The target is a response regulator receiver protein from Cytophagales.

Target sequence: MATPSLNTPQSLATFVCLVDDTADYRSLVELIFKGYLPGCSLRSFENGQAFLNTLQQLSEKPNLVLLDQHMPGLSGYQTLVALKQQAQYRFIPIVMMSADASHSEISSFYGAGAATFLPKPMDFNTLTETLLTACQYASKLA

Starting binder sequence: SKLARGKALVARAVEEGTEEAWREAREYLEKNPKVGYQIRLLQSFDDAEEDAALDVLVRIGKNSKNPRLKKAAKEFAELIEERRAQ

A model of the two together, with the target as the first chain:
């Protein structure tokens, strides 16, 4: 927590993308990043297609993607597959998020190249600690 | 208050820069983790940004159809409000 750790150059550089169709969830996560995760920047997207389109235009690739499974149109799984088929994005760690994934669905996420899976509905403390851990993980890979 | 003491210890550690001053601040915040979070909020939001954040959190807490989102937003709003009351 000390003030010097808040100013380390590594913390300022870490970039995370959130892809989730629930506006209130995106807003809550954005506020958690702002208030508790000053070493990570967040950019959020309302669906997989918007994310894939914008990713092609970004000068900086994300260090981590938090990807919701249950989205209209392009699902999280379909977005994961699309990312892993492209050489420039294949090594970006993808964390799949879902409220209700079966064991077979979770197995398919790992088979398609997801780094891990997290249950989506979380209380505030669990969500904040999970996002901090994800941010710290992404920072070590950058 | 605990917040005021935490702020003073961090300010002293920044100004003095000694290992002892930083250790004292760190030990205090480890024993008082809520104070650490509140100091981060002060460093992260100006007053207008905090007001806007609180408005968003209150709206989610009132209007979301997802009970877990409502609860999480209320918990975050409470943390901001507790800090303001100190």
């Amino acid at each position: 927590m000390a003030t010097p750790s808040l100013n380390t150059p590594q913390s300022l550089a870490t970039f995370v993308c959130l892809v989730d169709d629930t506006a209130d969830y995106r807003s809550l996560v954005e506020l958690i990043f702002k208030g508790y995760l000053p070493g990570c920047s967040l950019r959020s997207f309302e669906n997989g297609q918007a994310f894939l389109n914008t990713l092609q235009q970004l000068s900086e690739k994300p260090n981590l993607v938090l990807l919701d499974q249950h989205m209209p149109g392009l699902s999280g799984y379909q977005t994961l597959v699309a990312l892993k088929q492209q050489a420039q994005y294949r090594f970006i760690p993808i964390v799949m998020m879902s409220a209700d994934a079966s064991h077979s669905e979770i197995s398919s996420f790992y088979g398609a190249g997801a780094a891990t899976f997290l249950p989506k509905p979380m209380d505030f403390n669990t969500l904040t600690e999970t996002l901090l851990t994800a941010c710290q993980y992404a920072s070590k890979l950058a | 208050s605990k917040l005021a003491r935490g702020k003073a210890l961090v300010a002293r550690a920044v100004e003095e820069g000694t290992e002892e001053a930083w250790r004292e601040a760190r030990e205090y915040l480890e024993k008082n983790p809520k104070v650490g979070y509140q100091i981060r909020l002060l460093q992260s939001f100006d007053d207008a940004e905090e007001d806007a954040a609180l408005d968003v959190l209150v709206r989610i807490g009132k209007n979301s159809k997802n009970p877990r989102l409502k609860k999480a937003a209320k918990e975050f709003a409470e943390l901001i409000e507790e800090r303001r009351a100190q």

All structures and changes in binding described here come from computer prediction, and none has been measured in the lab.

The first mutant, F45Y, is expected to help. In the loop after the binder's third helix, F45 lies against the target's K34 and G35. Tyrosine keeps that packing and adds a hydrogen bond to the backbone of target L31. Nearby, binder Y37 gains a backbone hydrogen bond to target Y36, while binder S44 loses one to target K34. The likely benefit is a ring that still covers the helix surface and now has a polar anchor too. This mutant becomes the current lead.

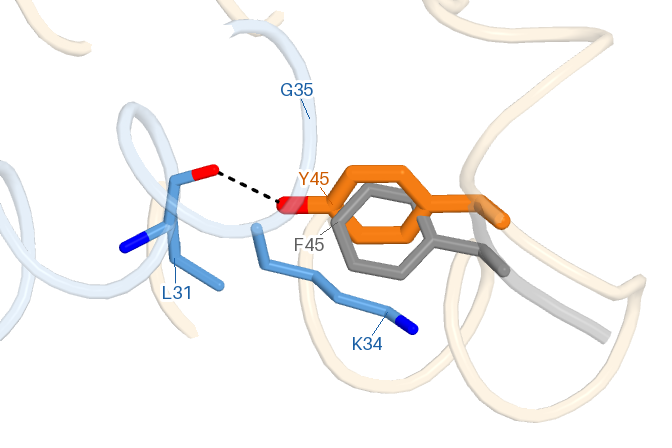
F45Y beside target L31, K34 and G35, with the old side chain in gray, the new one in orange and the target's residues in blue. These views use one predicted model apiece and draw its polar contacts as dashes; only those that persist from model to model count as bonds in the text.

Combining Y45Q with R68K is expected to hurt badly. The binder no longer settles into a reliable position, so there are no new contacts to read. Glutamine gives up the ring that rests on target K34 and G35, and lysine shortens the side chain lying against target M122. Either could be responsible, and the current lead keeps Y45 and R68.

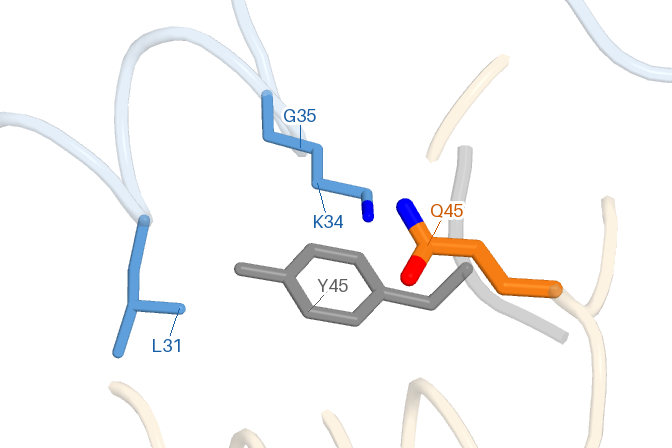
Y45Q with target L31, K34 and G35.

S44Y together with F76Y is also expected to do considerable harm. Binder S44 touches target G35 and hydrogen-bonds to its backbone, whereas tyrosine here lies against target P38 instead. In the binder's fifth helix, Y76 keeps the phenylalanine's contacts with target L31, I32, Y36 and F124 and adds a hydrogen bond to the L31 backbone. Binder Y37 loses its backbone bond to target Y36. The cost may come from losing serine's close fit or from putting a hydroxyl into a greasy patch. Both mutations are dropped.

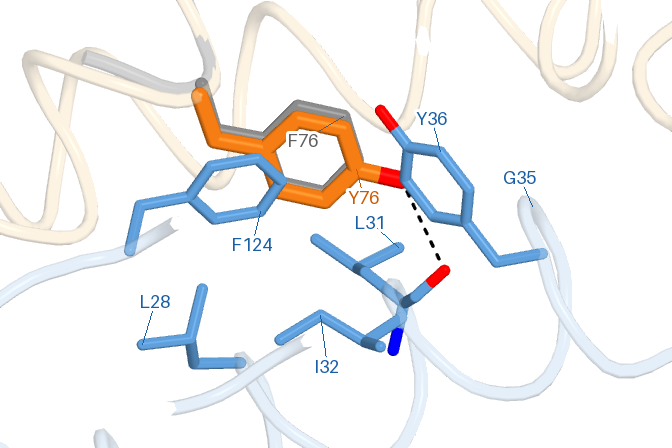
F76Y among target L28, L31, I32, G35, Y36 and F124.

On its own, Y37V is expected to hurt. From the third helix, binder Y37 reaches across target Y36, N125 and T128, with a hydrogen bond to E129 and a backbone bond to Y36. Valine retains only the packing on Y36 and T128. It is probably too short, and it has no polar tip to offer the residues beyond, so Y37 stays.

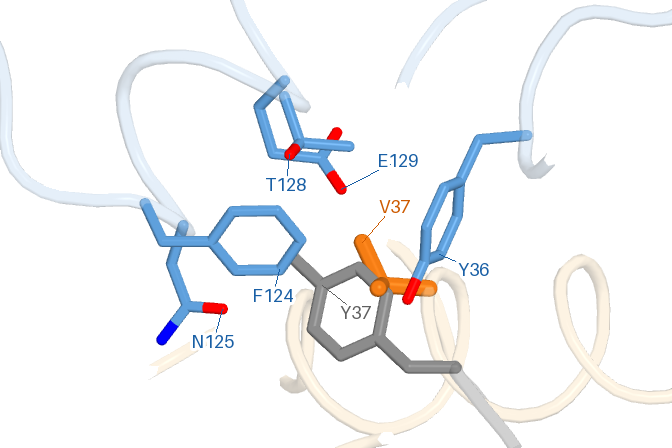
Y37V near target Y36, F124, N125, T128 and E129.

The pair I60K and R68Y is expected to hurt severely, and it leaves the binding mode uncertain. Binder I60, in the fourth helix, packs against target D24, and binder R68 against M122. Lysine might look like a natural partner for the aspartate, but it replaces a compact hydrophobic group with a flexible charged one. With a ring arriving at position 68 at the same time, the cause cannot be assigned. The current lead is unchanged.

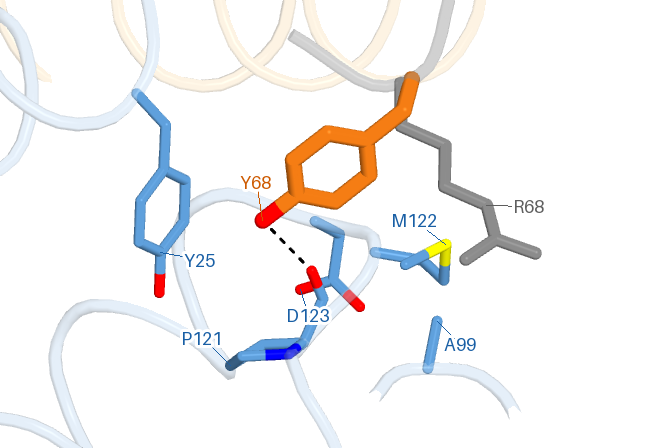
R68Y with target Y25, P121, M122 and D123.

A large loss is likewise expected from R40Y with S64Y. Binder R40 rests on target Y36, while S64, in a loop, only grazes target D24. The mutant has no dependable placement on the target. Bulky rings could crowd either spot, though there are no contacts to confirm it, and neither is kept.

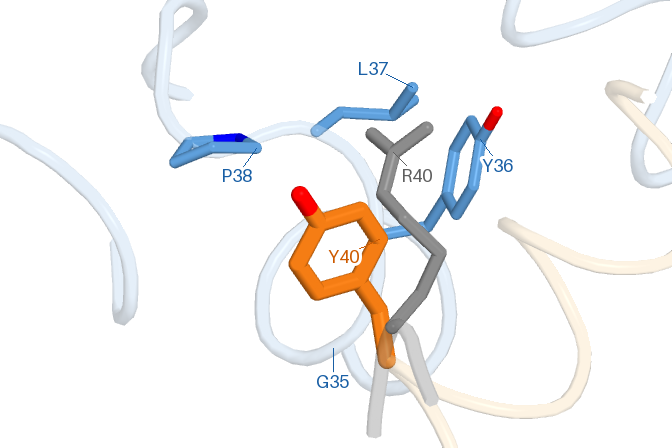
R40Y next to target G35, Y36, L37 and P38.

R40Q paired with L69I is expected to help. Glutamine at binder position 40 still packs on target Y36 and now hydrogen-bonds to its backbone, a job well suited to a shorter, neutral amide. In the fifth helix, isoleucine touches target D24 and Y25 just as leucine did. The visible gain is at position 40, although this pair alone cannot rule out a contribution from I69. Both mutations pass into the current lead.

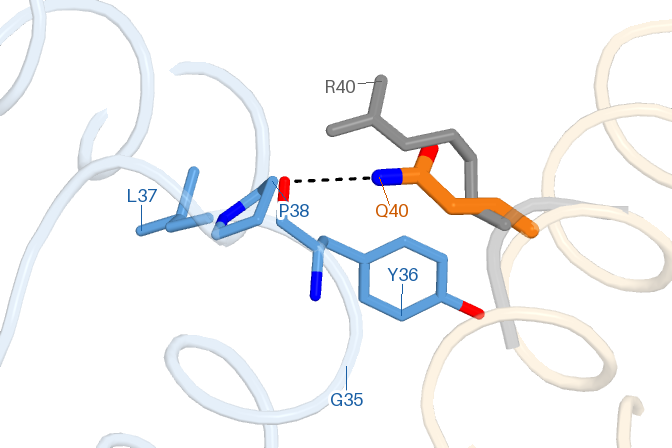
R40Q next to target G35, Y36, L37 and P38.

The conservative mutation L57M is expected to hurt. Binder L57, in the fourth helix, packs on target L31, and methionine keeps that contact while also reaching L28. The contacts therefore do not explain the loss. Perhaps branched leucine fits more snugly than a flexible methionine. L57 is retained.

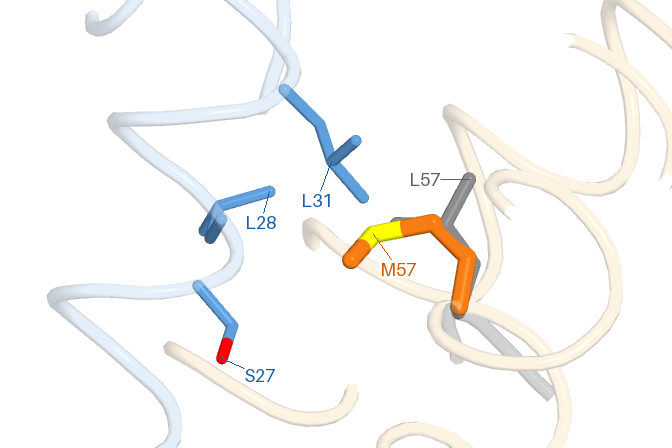
L57M with target S27, L28 and L31.

For K71G with A73M, the expectation is that binding suffers greatly. Both sit in the binder's fifth helix, where K71 brushes target M122 and D123 and A73 is only just in reach of target L28. No convincing complex emerges. Glycine may weaken the helix, or methionine may need more room than alanine leaves, and the pair is set aside.

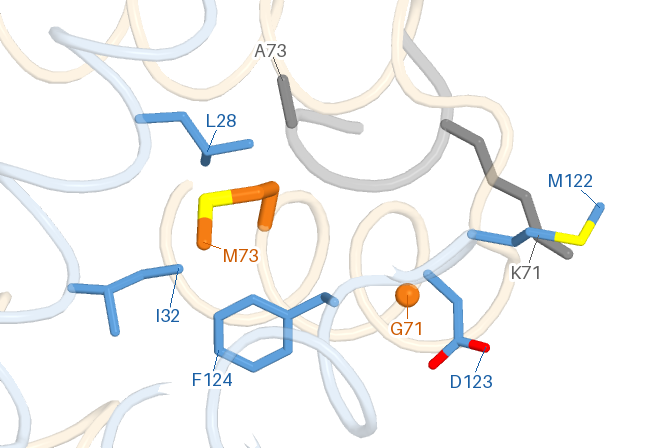
K71G and A73M, overlaid on the earlier design's pose, with target L28, I32, M122, D123 and F124.

A73D alone is expected to hurt a great deal, again without a well-defined complex. Although alanine makes little contact with target L28, a carboxylate here would probably lose its water beside a hydrophobic surface and find no partner. Taken with the methionine mutant, this suggests that the position is best left small and nonpolar. A73 stays.

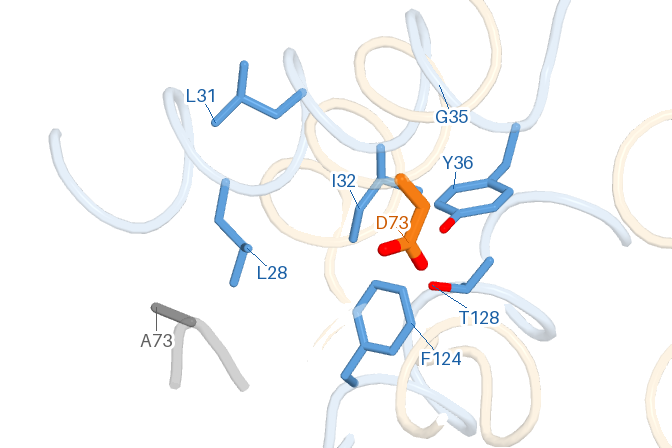
A73D, overlaid on the earlier design's pose, with target L28, L31, I32 and F124.

Introducing I69K and F76L is expected to be very damaging. Binder I69 packs on target D24 and Y25, and F76 spans the hydrophobic patch of L31, I32, Y36 and F124. The mutant cannot be placed with confidence. Leucine would probably fill that patch less completely, and lysine brings a charge to a packing position, but their effects cannot be separated. The current lead keeps I69 and F76.

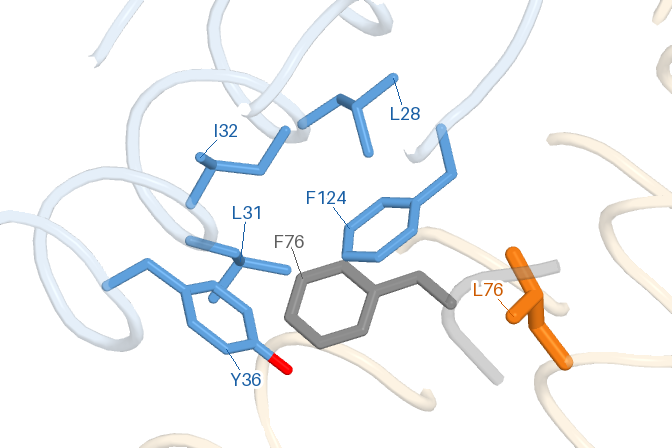
F76L, overlaid on the earlier design's pose, with target L28, L31, I32, Y36 and F124.

Q40R with E75A is expected to hurt. Arginine at binder position 40 still packs on target Y36 but loses the hydrogen bond to its backbone. Alanine at 75 removes a negative charge close to target D123 and keeps contact with F124, at the price of glutamate's hydrogen bond to the F124 backbone. Binder I69 picks up a contact with target M122. The lost backbone bonds may outweigh any relief of repulsion, and neither mutation is adopted.

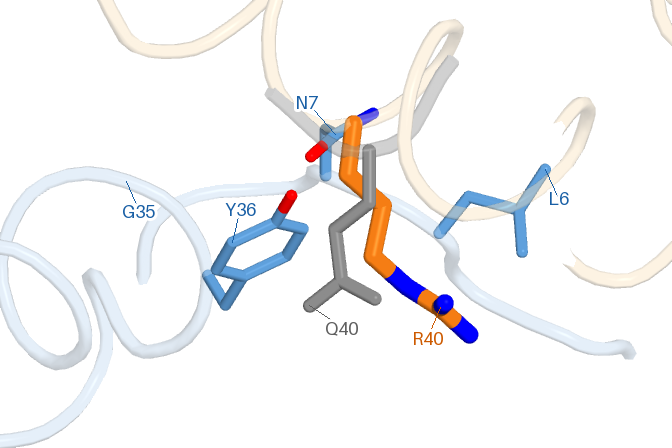
Q40R, with the old binder overlaid on the new pose, beside target L6, N7, G35 and Y36.

The single mutation I60Y is expected to hurt substantially. Isoleucine's packing against target D24 gives way to an unresolved binding mode. A tyrosine ring may simply not fit where the binder's fourth helix meets the target. Since the lysine mutant also fared poorly, albeit with a second mutation, a compact aliphatic side chain looks the safer choice, and I60 remains.

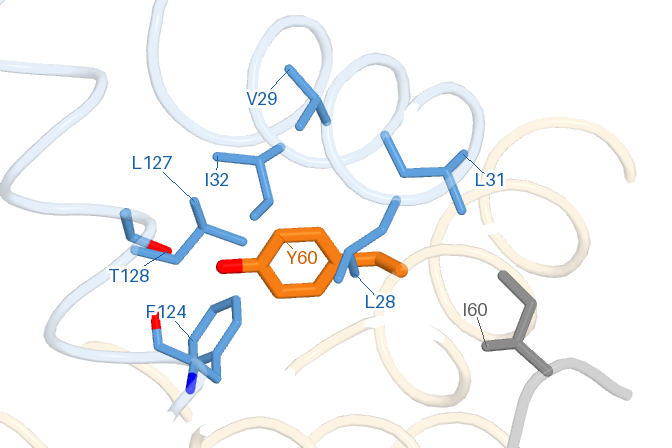
I60Y, overlaid on the earlier design's pose, with target L28, L31, I32 and F124.

Two arginines, W22R and Y37R, are together expected to help. In the binder's second helix, W22 has no consistent contact with the target, whereas R22 packs on L6 and hydrogen-bonds to N7 in the target's N-terminal tail. Binder V10, V14 and A25 also close around that L6. At position 37, arginine keeps the packing and backbone bond to target Y36, and trades tyrosine's contact with F124 in the current lead for a hydrogen bond to N125. Unlike valine, it has both length and a polar end. Recruiting the tail plausibly adds a second gripping surface, but neither mutation can take sole credit. This mutant is now the current lead.

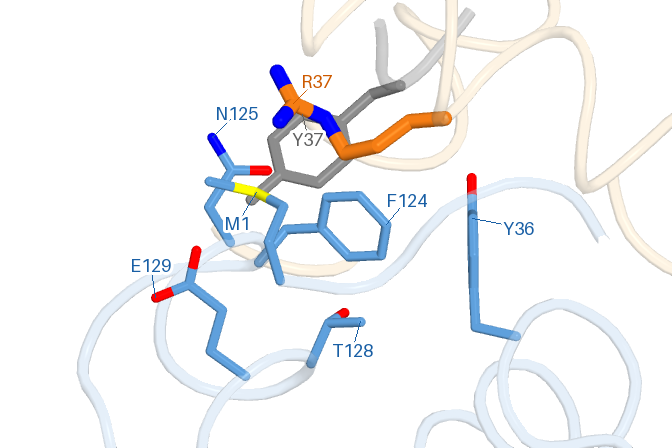
Y37R with target Y36, F124, N125, T128 and E129.

G36Y plus V56Q is expected to hurt markedly. Binder G36, in the third helix, lies at the edge of contact with target P4, and the tyrosine replacing it merely skims M1. Binder Q56 keeps valine's contact with target L31 and adds a hydrogen bond to S27, while binder R37 gains packing on target T128 and a salt bridge to E129. The hold on the tail loosens, however: binder R22 loses target N7, A25 loses L6, and I39 loses P4. The new ring may displace the tail, though glutamine could also suit L31 less well than valine. Both are discarded.

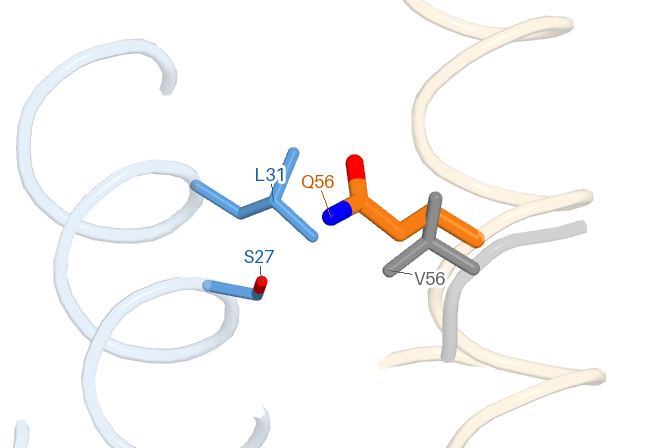
V56Q with target S27 and L31.

With Q40R and R68D, a steep drop in binding is expected. In the current lead, binder Q40 packs on target A2, T3, P4 and Y36 and hydrogen-bonds to the backbones of T3 and Y36. Arginine here makes no lasting contact. Binder D68 still touches target M122, and S64 gains a hydrogen bond to D24, but binder V14, R22 and Q43 lose their respective contacts with target L6, N7 and P4. The pattern points toward position 40, without clearing D68. The current lead stands.

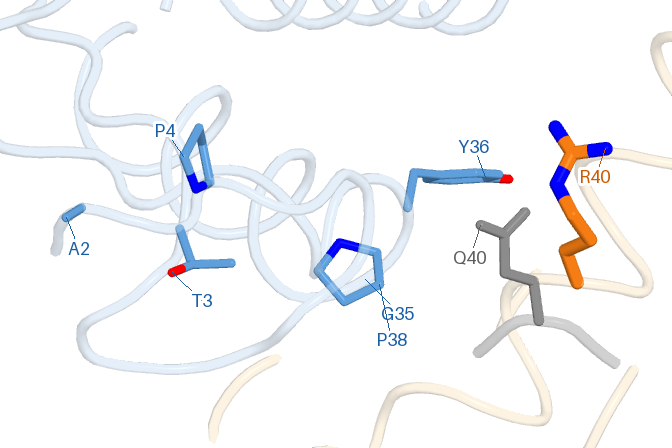
Q40R among target A2, T3, P4, G35, Y36 and P38.

Q40R by itself is expected to hurt heavily, so D68 is not needed for a large loss. Arginine keeps only the packing on target Y36, giving up the backbone hydrogen bonds and its contacts with the tail. Binder V10 and V14 release target L6, and R22 releases N7. Glutamine appears to fasten the tail and the Y36 region to the binder together, which may explain why arginine costs more here than before the tail was engaged this way. Q40 is kept.

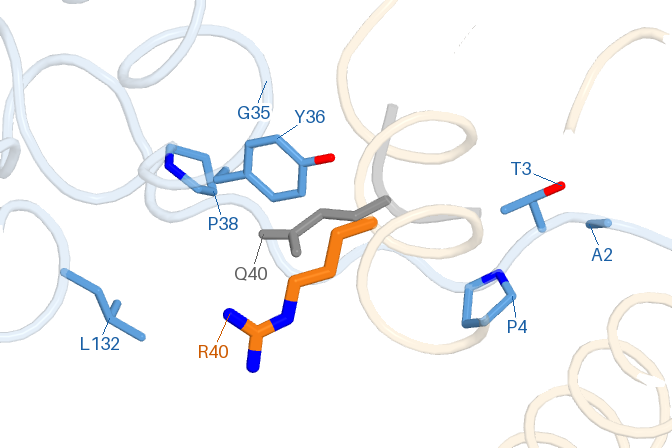
Q40R with target A2, T3, P4, G35, Y36, P38 and L132.

The best design carries W22R, Y37R, R40Q, F45Y and L69I. It is predicted to bind much better than the starting design, with a confidently modelled interface.

Final binder sequence: SKLARGKALVARAVEEGTEEARREAREYLEKNPKVGRQIQLLQSYDDAEEDAALDVLVRIGKNSKNPRIKKAAKEFAELIEERRAQ

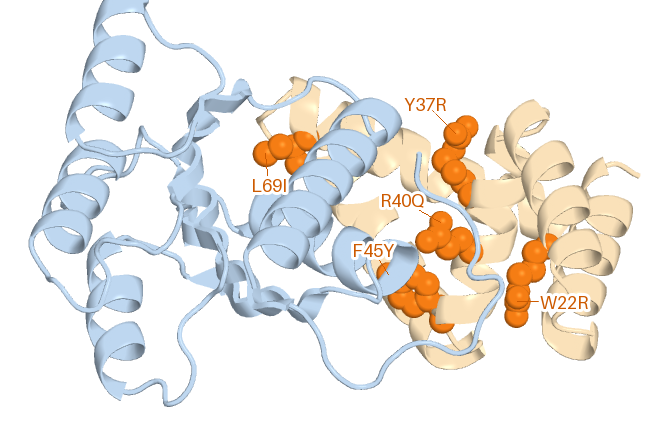
The final complex, with the target in pale blue, the binder in pale orange and the side chains that differ from the start as orange spheres.

The predictions favor a binder that covers the target's L31, I32, Y36 and F124 with well-fitted hydrophobic side chains: phenylalanine at binder position 76, leucine at 57 and valine at 56. Beside that patch, they favor compact aliphatic residues at 60 and 69 against target D24 and Y25, and alanine at 73. Salt bridges from binder E49 to target K34 and from R59 to D24 are present in both the starting and final designs, though their value is untested.

Around target L31 to Y36, the preferred residues combine packing with hydrogen bonds to the target's backbone, namely tyrosine at 45, glutamine at 40 and probably serine at 44. Position 37 appears to need a long side chain with a polar tip. The target's tail offers further grip, with L6 held by binder V10, A13, V14, R22 and A25, and N7 bonded to R22. The predictions argue against arginine at 40, valine at 37, methionine at 57, a bulky ring at 60 and a negative charge at 73, and against accepting a new polar contact when it comes at the expense of the hold on the tail.